# A nanobody against a bacterial PDZ domain

A lone arginine stands among valines, alanines and acidic side chains at one site on a PDZ domain-containing protein from Gammaproteobacteria. The binder facing this site is a nanobody. All complexes here are computer models, so the structures and the binding outcomes drawn from them are predictions, not measurements.

Target sequence: MSLSLEGIGAVLQSDNEHVKIVRLVPAGPAEKSKQLAPADKIVGVGQANDNMVDVIGWRLDEVVKLIRGPKGSVVRLEVIPATNAPNDQKSKVVAITREAVKLEEQAAKKSVLKLDHQGQS

Starting nanobody: QVQLQESGGGLVQAGGSLRLSCAASGSISSIESFGWYRQAPGKEREQVAGIFSNGVTIYADSVKGRFTISRDNDTVYLQMNSLKPEDTAVYYCAAYKYSRGRLTYTPDYWGQGTQVTVSS

Predicted structure:
Amino acid sequence: MSLSLEGIGAVLQSDNEHVKIVRLVPAGPAEKSKQLAPADKIVGVGQANDNMVDVIGWRLDEVVKLIRGPKGSVVRLEVIPATNAPNDQKSKVVAITREAVKLEEQAAKKSVLKLDHQGQS
Amino acid sequence: QVQLQESGGGLVQAGGSLRLSCAASGSISSIESFGWYRQAPGKEREQVAGIFSNGVTIYADSVKGRFTISRDNDTVYLQMNSLKPEDTAVYYCAAYKYSRGRLTYTPDYWGQGTQVTVSS
């Protein structure tokens, strides 16, 4: 679950032949860009200044591997915005500098909820 | 249409600095990124730096820490410090329009180029 958050701070899901953004991690690089939103469809992934790779039809784990990378490196996402009309395939490219996400903090937070507060998160 | 005009090239000794400028005009609101490319004799043109519309920058490994790309309105700059003879090349300003879906990342507009020569 949380493993899909590394790199850009976005939770992703498969939706037929597309990978789409489910939500943005607060204060993560994707949210800070102010250029990505839930339900946006990722159709391309490019490393820094390399050619864009078409990821339509790819499995979610394959797309996540392309999006993950070293802290401080840049990934470009080609997305079809969720705000497009239903047949509109117009896309845009958003550059994001990757950040690390600490998995240990997520585990500690879950443990505290079990012991202390009956979080329904 | 977009027009790009480079300036600031010249001859400089190794260890020296140059600042290249690229004046962009025309329909520049559609530009997703600007870049600086270079081509040495007998070699393929390579990107040395890029700046995206949201301010994110990228650099080739060979110039990281020595070159800085920046943008002020319609002018893109390349500050080149600690120059080496292998930096000798024609430097081109380039602009990339909004991508056409799954197409490769290739600049849509090029300047005429400015020569940078680094002597030892």

Residues are numbered sequentially along each chain, not by an antibody scheme. The starting nanobody meets that arginine, Arg76, with Phe52 of CDR2 and Tyr105 of CDR3. Each variant is built on the current lead, initially this design, and compared with it.

## Val56Arg

What happens when CDR2's Val56 becomes arginine?

Val56Arg ranks far worse. Valine rests against the target's Val74 and Ala95, whereas the variant cannot be placed with confidence. A long, charged side chain probably suits this small nonpolar patch poorly.

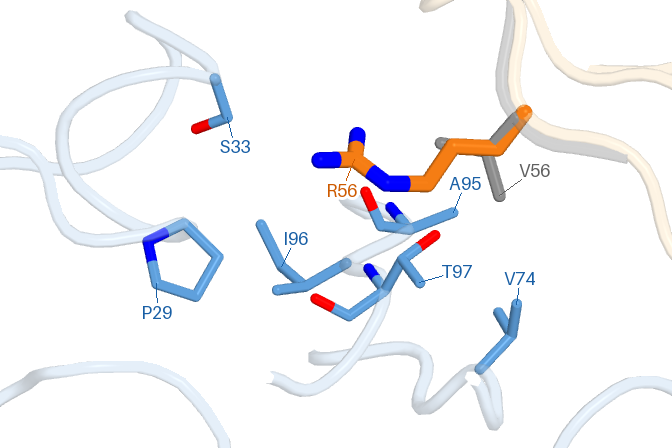
Val56Arg is overlaid on the earlier pose near Val74 and Ala95, with the old side chain gray, the new one orange and target residues blue. Throughout, dashed lines are the polar contacts of just the one model drawn; some don't hold up in repeat predictions, and the text doesn't count them.

## Asn54Tyr

How does tyrosine fare at CDR2 position 54?

With Asn54Tyr, predicted binding is weaker. Asparagine hydrogen-bonds to the target's Gln35 and the backbone of Ala95, and the variant has no reliable pose. A bulky ring presumably cannot reproduce the small amide's bonds.

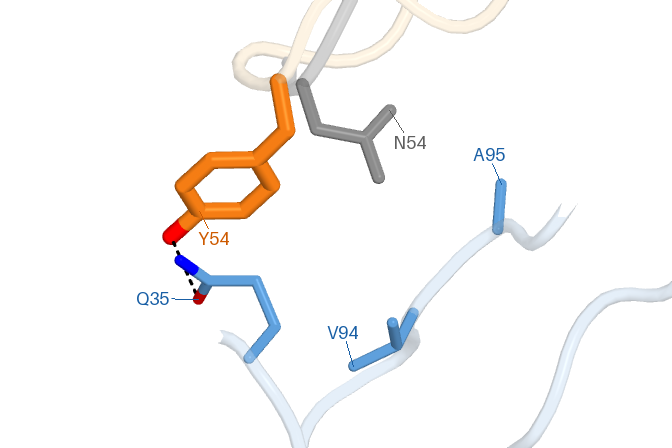
Asn54Tyr is shown beside target Gln35, Val94 and Ala95.

## Ile58Val

What does shortening Ile58 in CDR2 do?

Ile58Val ranks about the same, and the lead stands. Isoleucine touches the target's Ala48, Asn49 and Val74, while valine reaches only Val74. The other two contacts seem to contribute little.

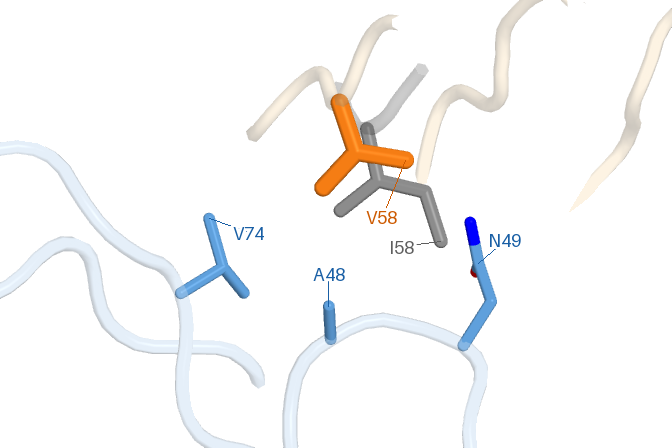
Ile58Val is shown with target Ala48, Asn49 and Val74.

## Thr57Phe, Tyr98His and Gly101Ala

How does one CDR2 mutation combine with two in CDR3?

Thr57Phe, Tyr98His and Gly101Ala together rank worse. In the lead, Tyr98 leans on the target's Lys90, Thr57 grazes Val74, and Gly101 brushes Glu78 and Ser91. The variant's placement is uncertain, and no single mutation can be blamed.

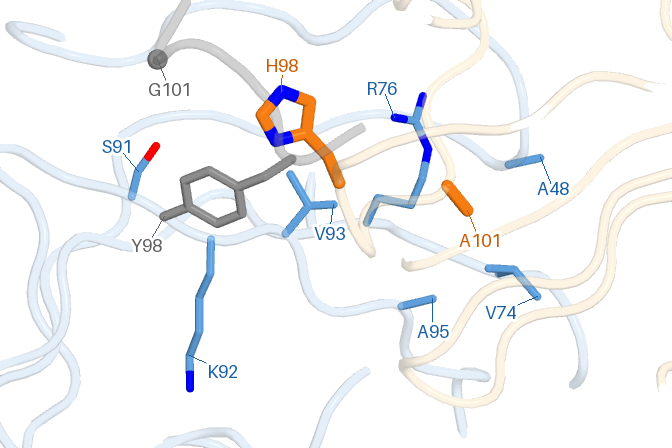
Tyr98His and Gly101Ala are overlaid on the earlier pose near target Arg76, Ser91 and Val93.

## Tyr98Phe

What follows when Tyr98 in CDR3 loses its hydroxyl?

Tyr98Phe ranks better and becomes the current lead. The ring trades its contact with the target's Lys90 for packing against Glu78 and Val93. Without a polar tip, it may settle more easily against the valine and the glutamate's carbon chain.

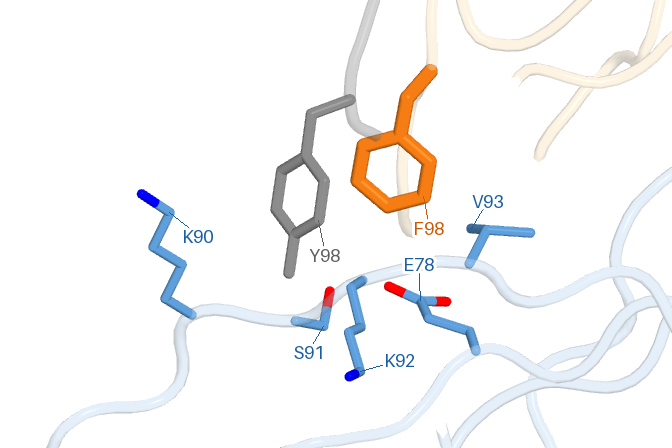
Tyr98Phe is shown among target Glu78, Lys90 and Val93.

## Ile58Asn and Tyr105Asp

What is the effect of two polar replacements, one in CDR2 and one in CDR3?

Predicted binding is stronger with Ile58Asn and Tyr105Asp, and both are carried forward. Asn58 keeps the target's Val74 but lets go of Asn49. Tyr105 lies against Asn49, Asn51 and Arg76, whereas Asp105 hydrogen-bonds to the backbone of Asn51 and sits close to the like-charged Asp50.

Elsewhere, the binder's Ser33 replaces Gln47 in bonding to Asn49, its Phe52 reaches Ala48, and its Arg102 backbone bonds to Asn51. This rearrangement may outweigh the charge repulsion, but neither mutation can be credited alone.

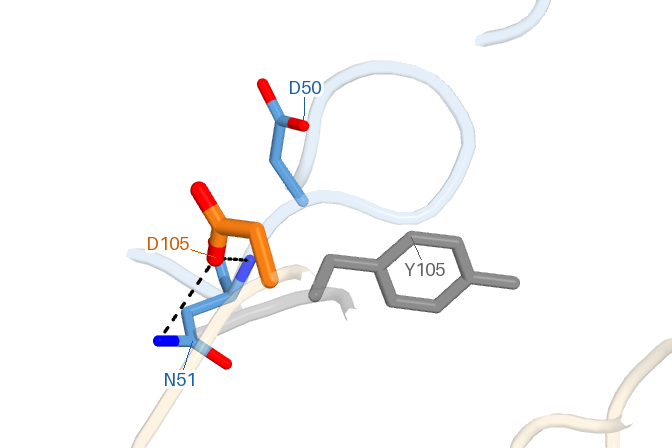
Tyr105Asp is shown near target Asp50 and Asn51, with the old binder overlaid on the new pose.

## Gly101Arg and Asp105Tyr

What if CDR3 gains an arginine and takes back its tyrosine?

The Gly101Arg and Asp105Tyr pair ranks worse. Gly101 only skims the target's Asn51, and Arg101 finds no lasting partner. Tyr105 packs against Asn49, Asp50 and Arg76 and bonds to Asn51 through its own backbone.

The binder's Gln47 regains its bond to Asn49, but Ser33 loses its own, Phe52 leaves Ala48, and Glu32 loses a salt bridge to Arg76. Those losses may account for the decline.

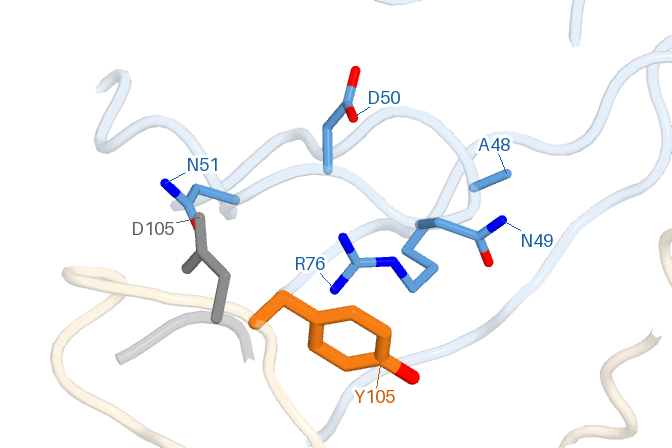
Asp105Tyr is shown near target Asn49, Asp50 and Arg76, with the old binder overlaid on the new pose.

## Arg100Leu and Arg102Ala

How does the design respond to replacing two CDR3 arginines?

Arg100Leu with Arg102Ala gives far weaker predicted binding. In the lead, Arg100 forms salt bridges with the target's Asp54 and Glu78 and bonds to the backbone of Val43. Arg102 bonds to Asn49 and Asn51, though it lies near the like-charged Arg76. Nonpolar side chains cannot make salt bridges, which may be why no dependable pose emerges.

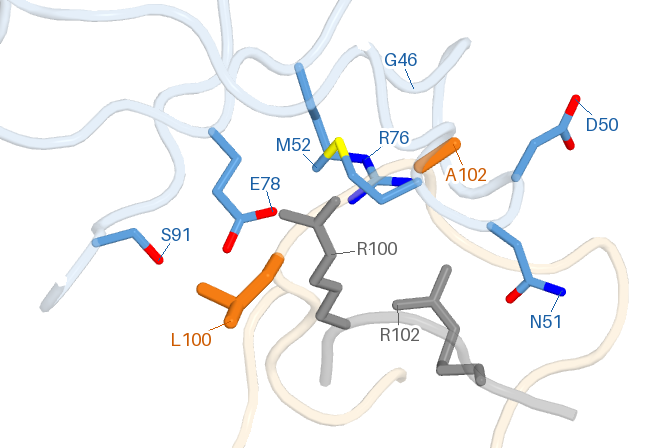
Arg100Leu and Arg102Ala are overlaid on the earlier pose near target Asn51, Arg76 and Glu78.

## Ser99Asp, Gly101Arg and Asp105Tyr

What changes when Ser99Asp joins the earlier CDR3 pair?

Ser99Asp, Gly101Arg and Asp105Tyr rank far better, making this variant the current lead. Neither serine nor aspartate at 99 holds a steady target contact, nor does Arg101. Tyr105 again covers the target's Asn49, Asp50 and Arg76, with its backbone bonded to Asn51. The binder's Gln47 bonds to Asn49 as Ser33, Phe52 and Tyr96 leave it, while its Asn54 packs against Gln35 and its Phe98 reaches Met52.

Since the same pair ranks worse without it, Ser99Asp makes the difference in this background. Its contacts do not explain why, though it might shape the loop or balance nearby arginines.

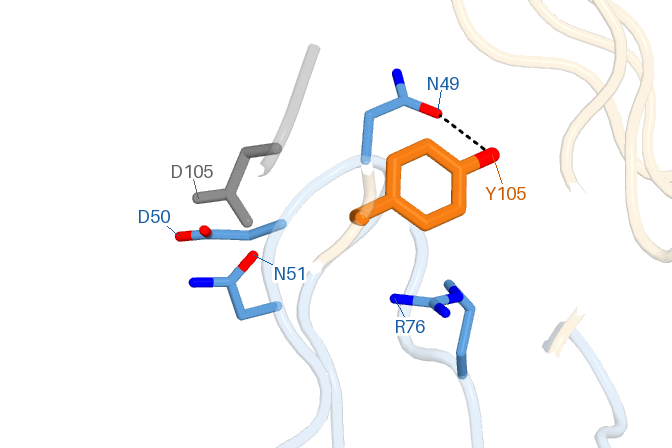
Asp105Tyr is shown with target Asn49, Asp50, Asn51 and Arg76.

## Phe52Ile and Tyr96Phe

What comes of changing one aromatic residue in CDR2 and another in CDR3?

Phe52Ile plus Tyr96Phe ranks far worse. Phe52 spans the target's Val74, Arg76 and Ala95, while Tyr96 only grazes Arg76. The variant has no trustworthy pose. Losing the broad ring at 52 is the likelier cause, though the mutations are not separated.

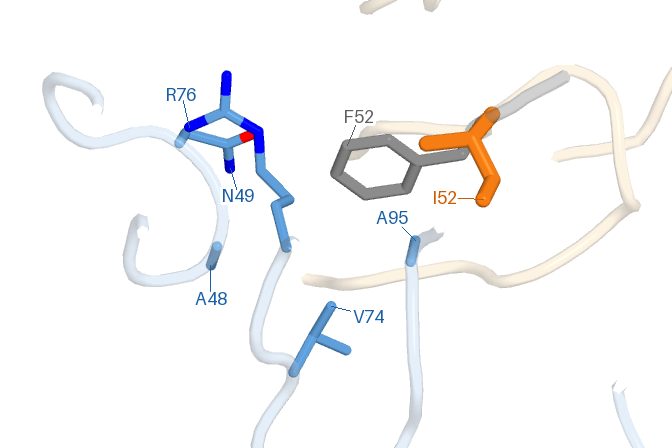
Phe52Ile is overlaid on the earlier pose near target Val74, Arg76 and Ala95.

## Leu103His and Tyr105Asp

How do histidine and aspartate perform at these CDR3 positions?

Predicted binding is far weaker with Leu103His and Tyr105Asp. Leu103 pairs backbone to backbone with the target's Met52 and packs against Met52 and Asp54. In the variant the pose shifts: His103 just brushes Asn51, and Asp105 keeps no stable contact. The binder's Asn54 and Phe98 also lose packing against Gln35 and Met52, respectively, while Ser33, Phe52 and Tyr96 return to Asn49.

Asp105 belongs to an earlier lead, so its effect may depend on its neighbors.

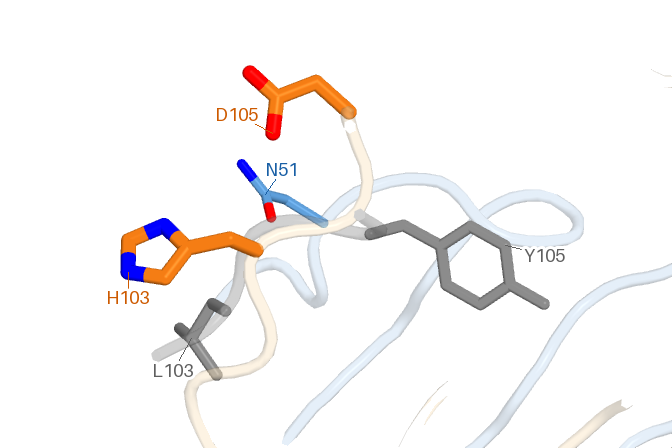
Leu103His and Tyr105Asp are shown near target Asn51, with the old binder overlaid on the new pose.

## Asn54Ile and Leu103Thr

What do branched side chains do at 54 in CDR2 and 103 in CDR3?

The combination of Asn54Ile and Leu103Thr ranks far worse, and its pose is unresolved. Isoleucine cannot make asparagine's hydrogen bonds to the target's Gln35 and Ala95, and threonine offers less nonpolar surface to Met52. Either could be responsible.

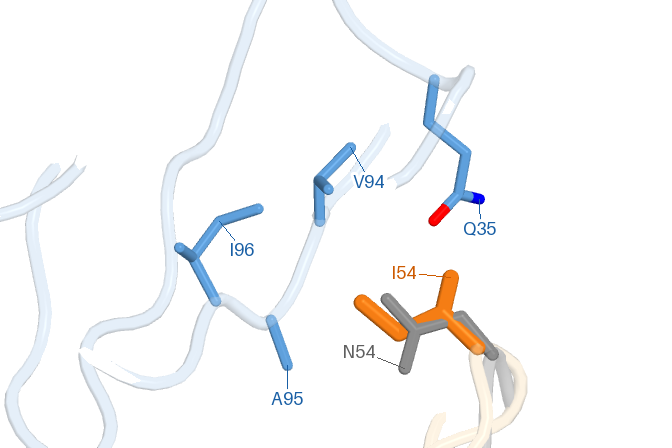
Asn54Ile is overlaid on the earlier pose near target Gln35 and Ala95.

## Phe52Asn and Val56Leu

What if one CDR2 side chain shrinks while another grows?

Phe52Asn and Val56Leu leave predicted binding far weaker. Both original residues cover the target's Val74 and Ala95, with Phe52 also meeting Arg76. No convincing complex forms in the model, perhaps because asparagine is too polar here or leucine too large.

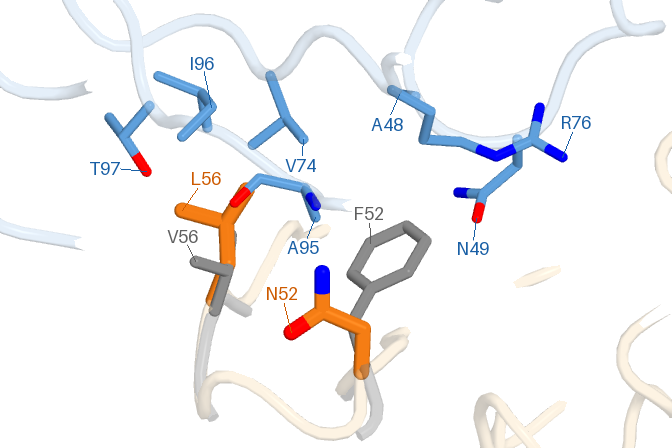
Phe52Asn and Val56Leu are overlaid on the earlier pose near target Val74, Arg76 and Ala95.

## Arg100Trp, Leu103Ser and Tyr105Gln

How does CDR3 fare with these three replacements?

Arg100Trp, Leu103Ser and Tyr105Gln rank far worse, with no settled placement. The variant gives up the charge that pairs with the target's Asp54 and Glu78, the leucine against Met52, and the ring against Arg76. Their separate costs are unknown.

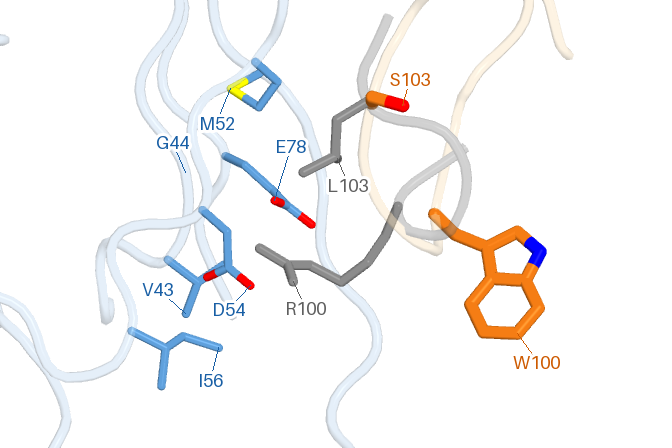
Arg100Trp and Leu103Ser are overlaid on the earlier pose near target Met52, Asp54 and Glu78.

## Arg100Leu and Tyr105Asp

What results when CDR3 exchanges a positive charge for leucine and a ring for aspartate?

With Arg100Leu and Tyr105Asp, the design ranks far worse and adopts a different pose. Leu100 leaves the target's Asp54 and Glu78 for Leu60, Asp61 and Val64, bonding to Arg68 through its backbone. Asp105 leaves the Asn49 loop and hardly touches Leu5. Losing both sets of original contacts plausibly frees the nanobody to land elsewhere.

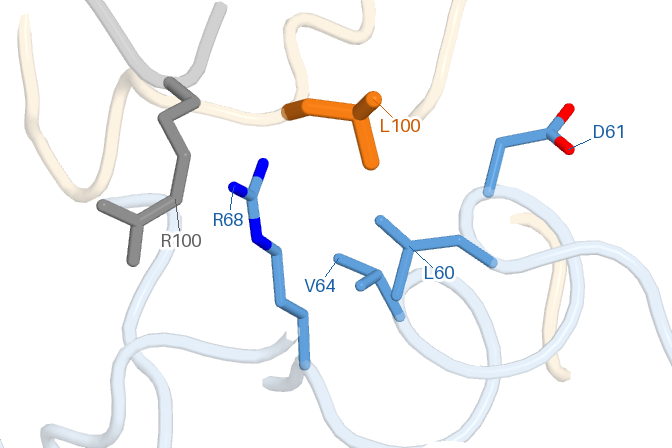
Arg100Leu is shown near target Leu60, Asp61, Val64 and Arg68, with the old binder overlaid on the new pose.

## The final design

The best design carries Ile58Asn, Tyr98Phe, Ser99Asp and Gly101Arg, with position 105 back at tyrosine. It ranks far better than the start, and its interface is predicted with confidence.

Final nanobody: QVQLQESGGGLVQAGGSLRLSCAASGSISSIESFGWYRQAPGKEREQVAGIFSNGVTNYADSVKGRFTISRDNDTVYLQMNSLKPEDTAVYYCAAYKFDRRRLTYTPDYWGQGTQVTVSS

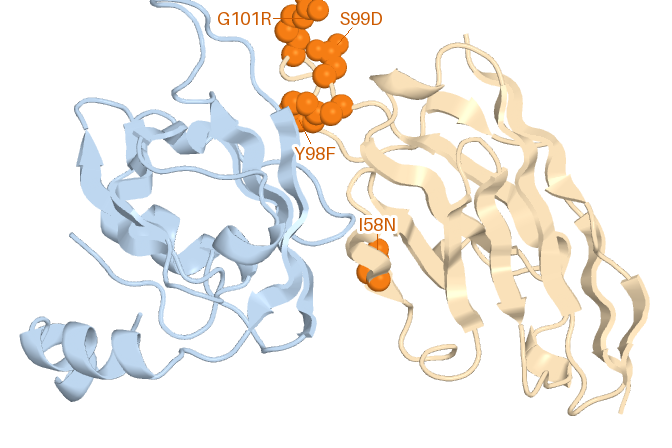
The final complex shows the target in pale blue and the binder in pale orange, with side chains that differ from the start as orange spheres.

## What this target wants

In CDR2, the predictions favor an aromatic Phe52 and a compact Val56 over the target's Val74 and Ala95, with the Asn54 amide bonding to Gln35 and the Ala95 backbone. Position 58 is more tolerant.

In CDR3, they favor a nonpolar ring at 98 against the target's Glu78 and Val93, a positive Arg100 between Asp54 and Glu78, and a hydrophobic Leu103 against Met52. Tyr105 covers the Asn49 loop and Arg76, and accompanies the best result when Asp99 and Arg101 are present, although neither holds a steady target contact. The binder's Glu32 adds a salt bridge to Arg76, and its framework Gln47 bonds to Asn49.

The predictions disfavor arginine at 56 and tyrosine at 54. Replacing Phe52, Arg100 or Leu103 also looks risky, though that evidence comes only from combined mutations.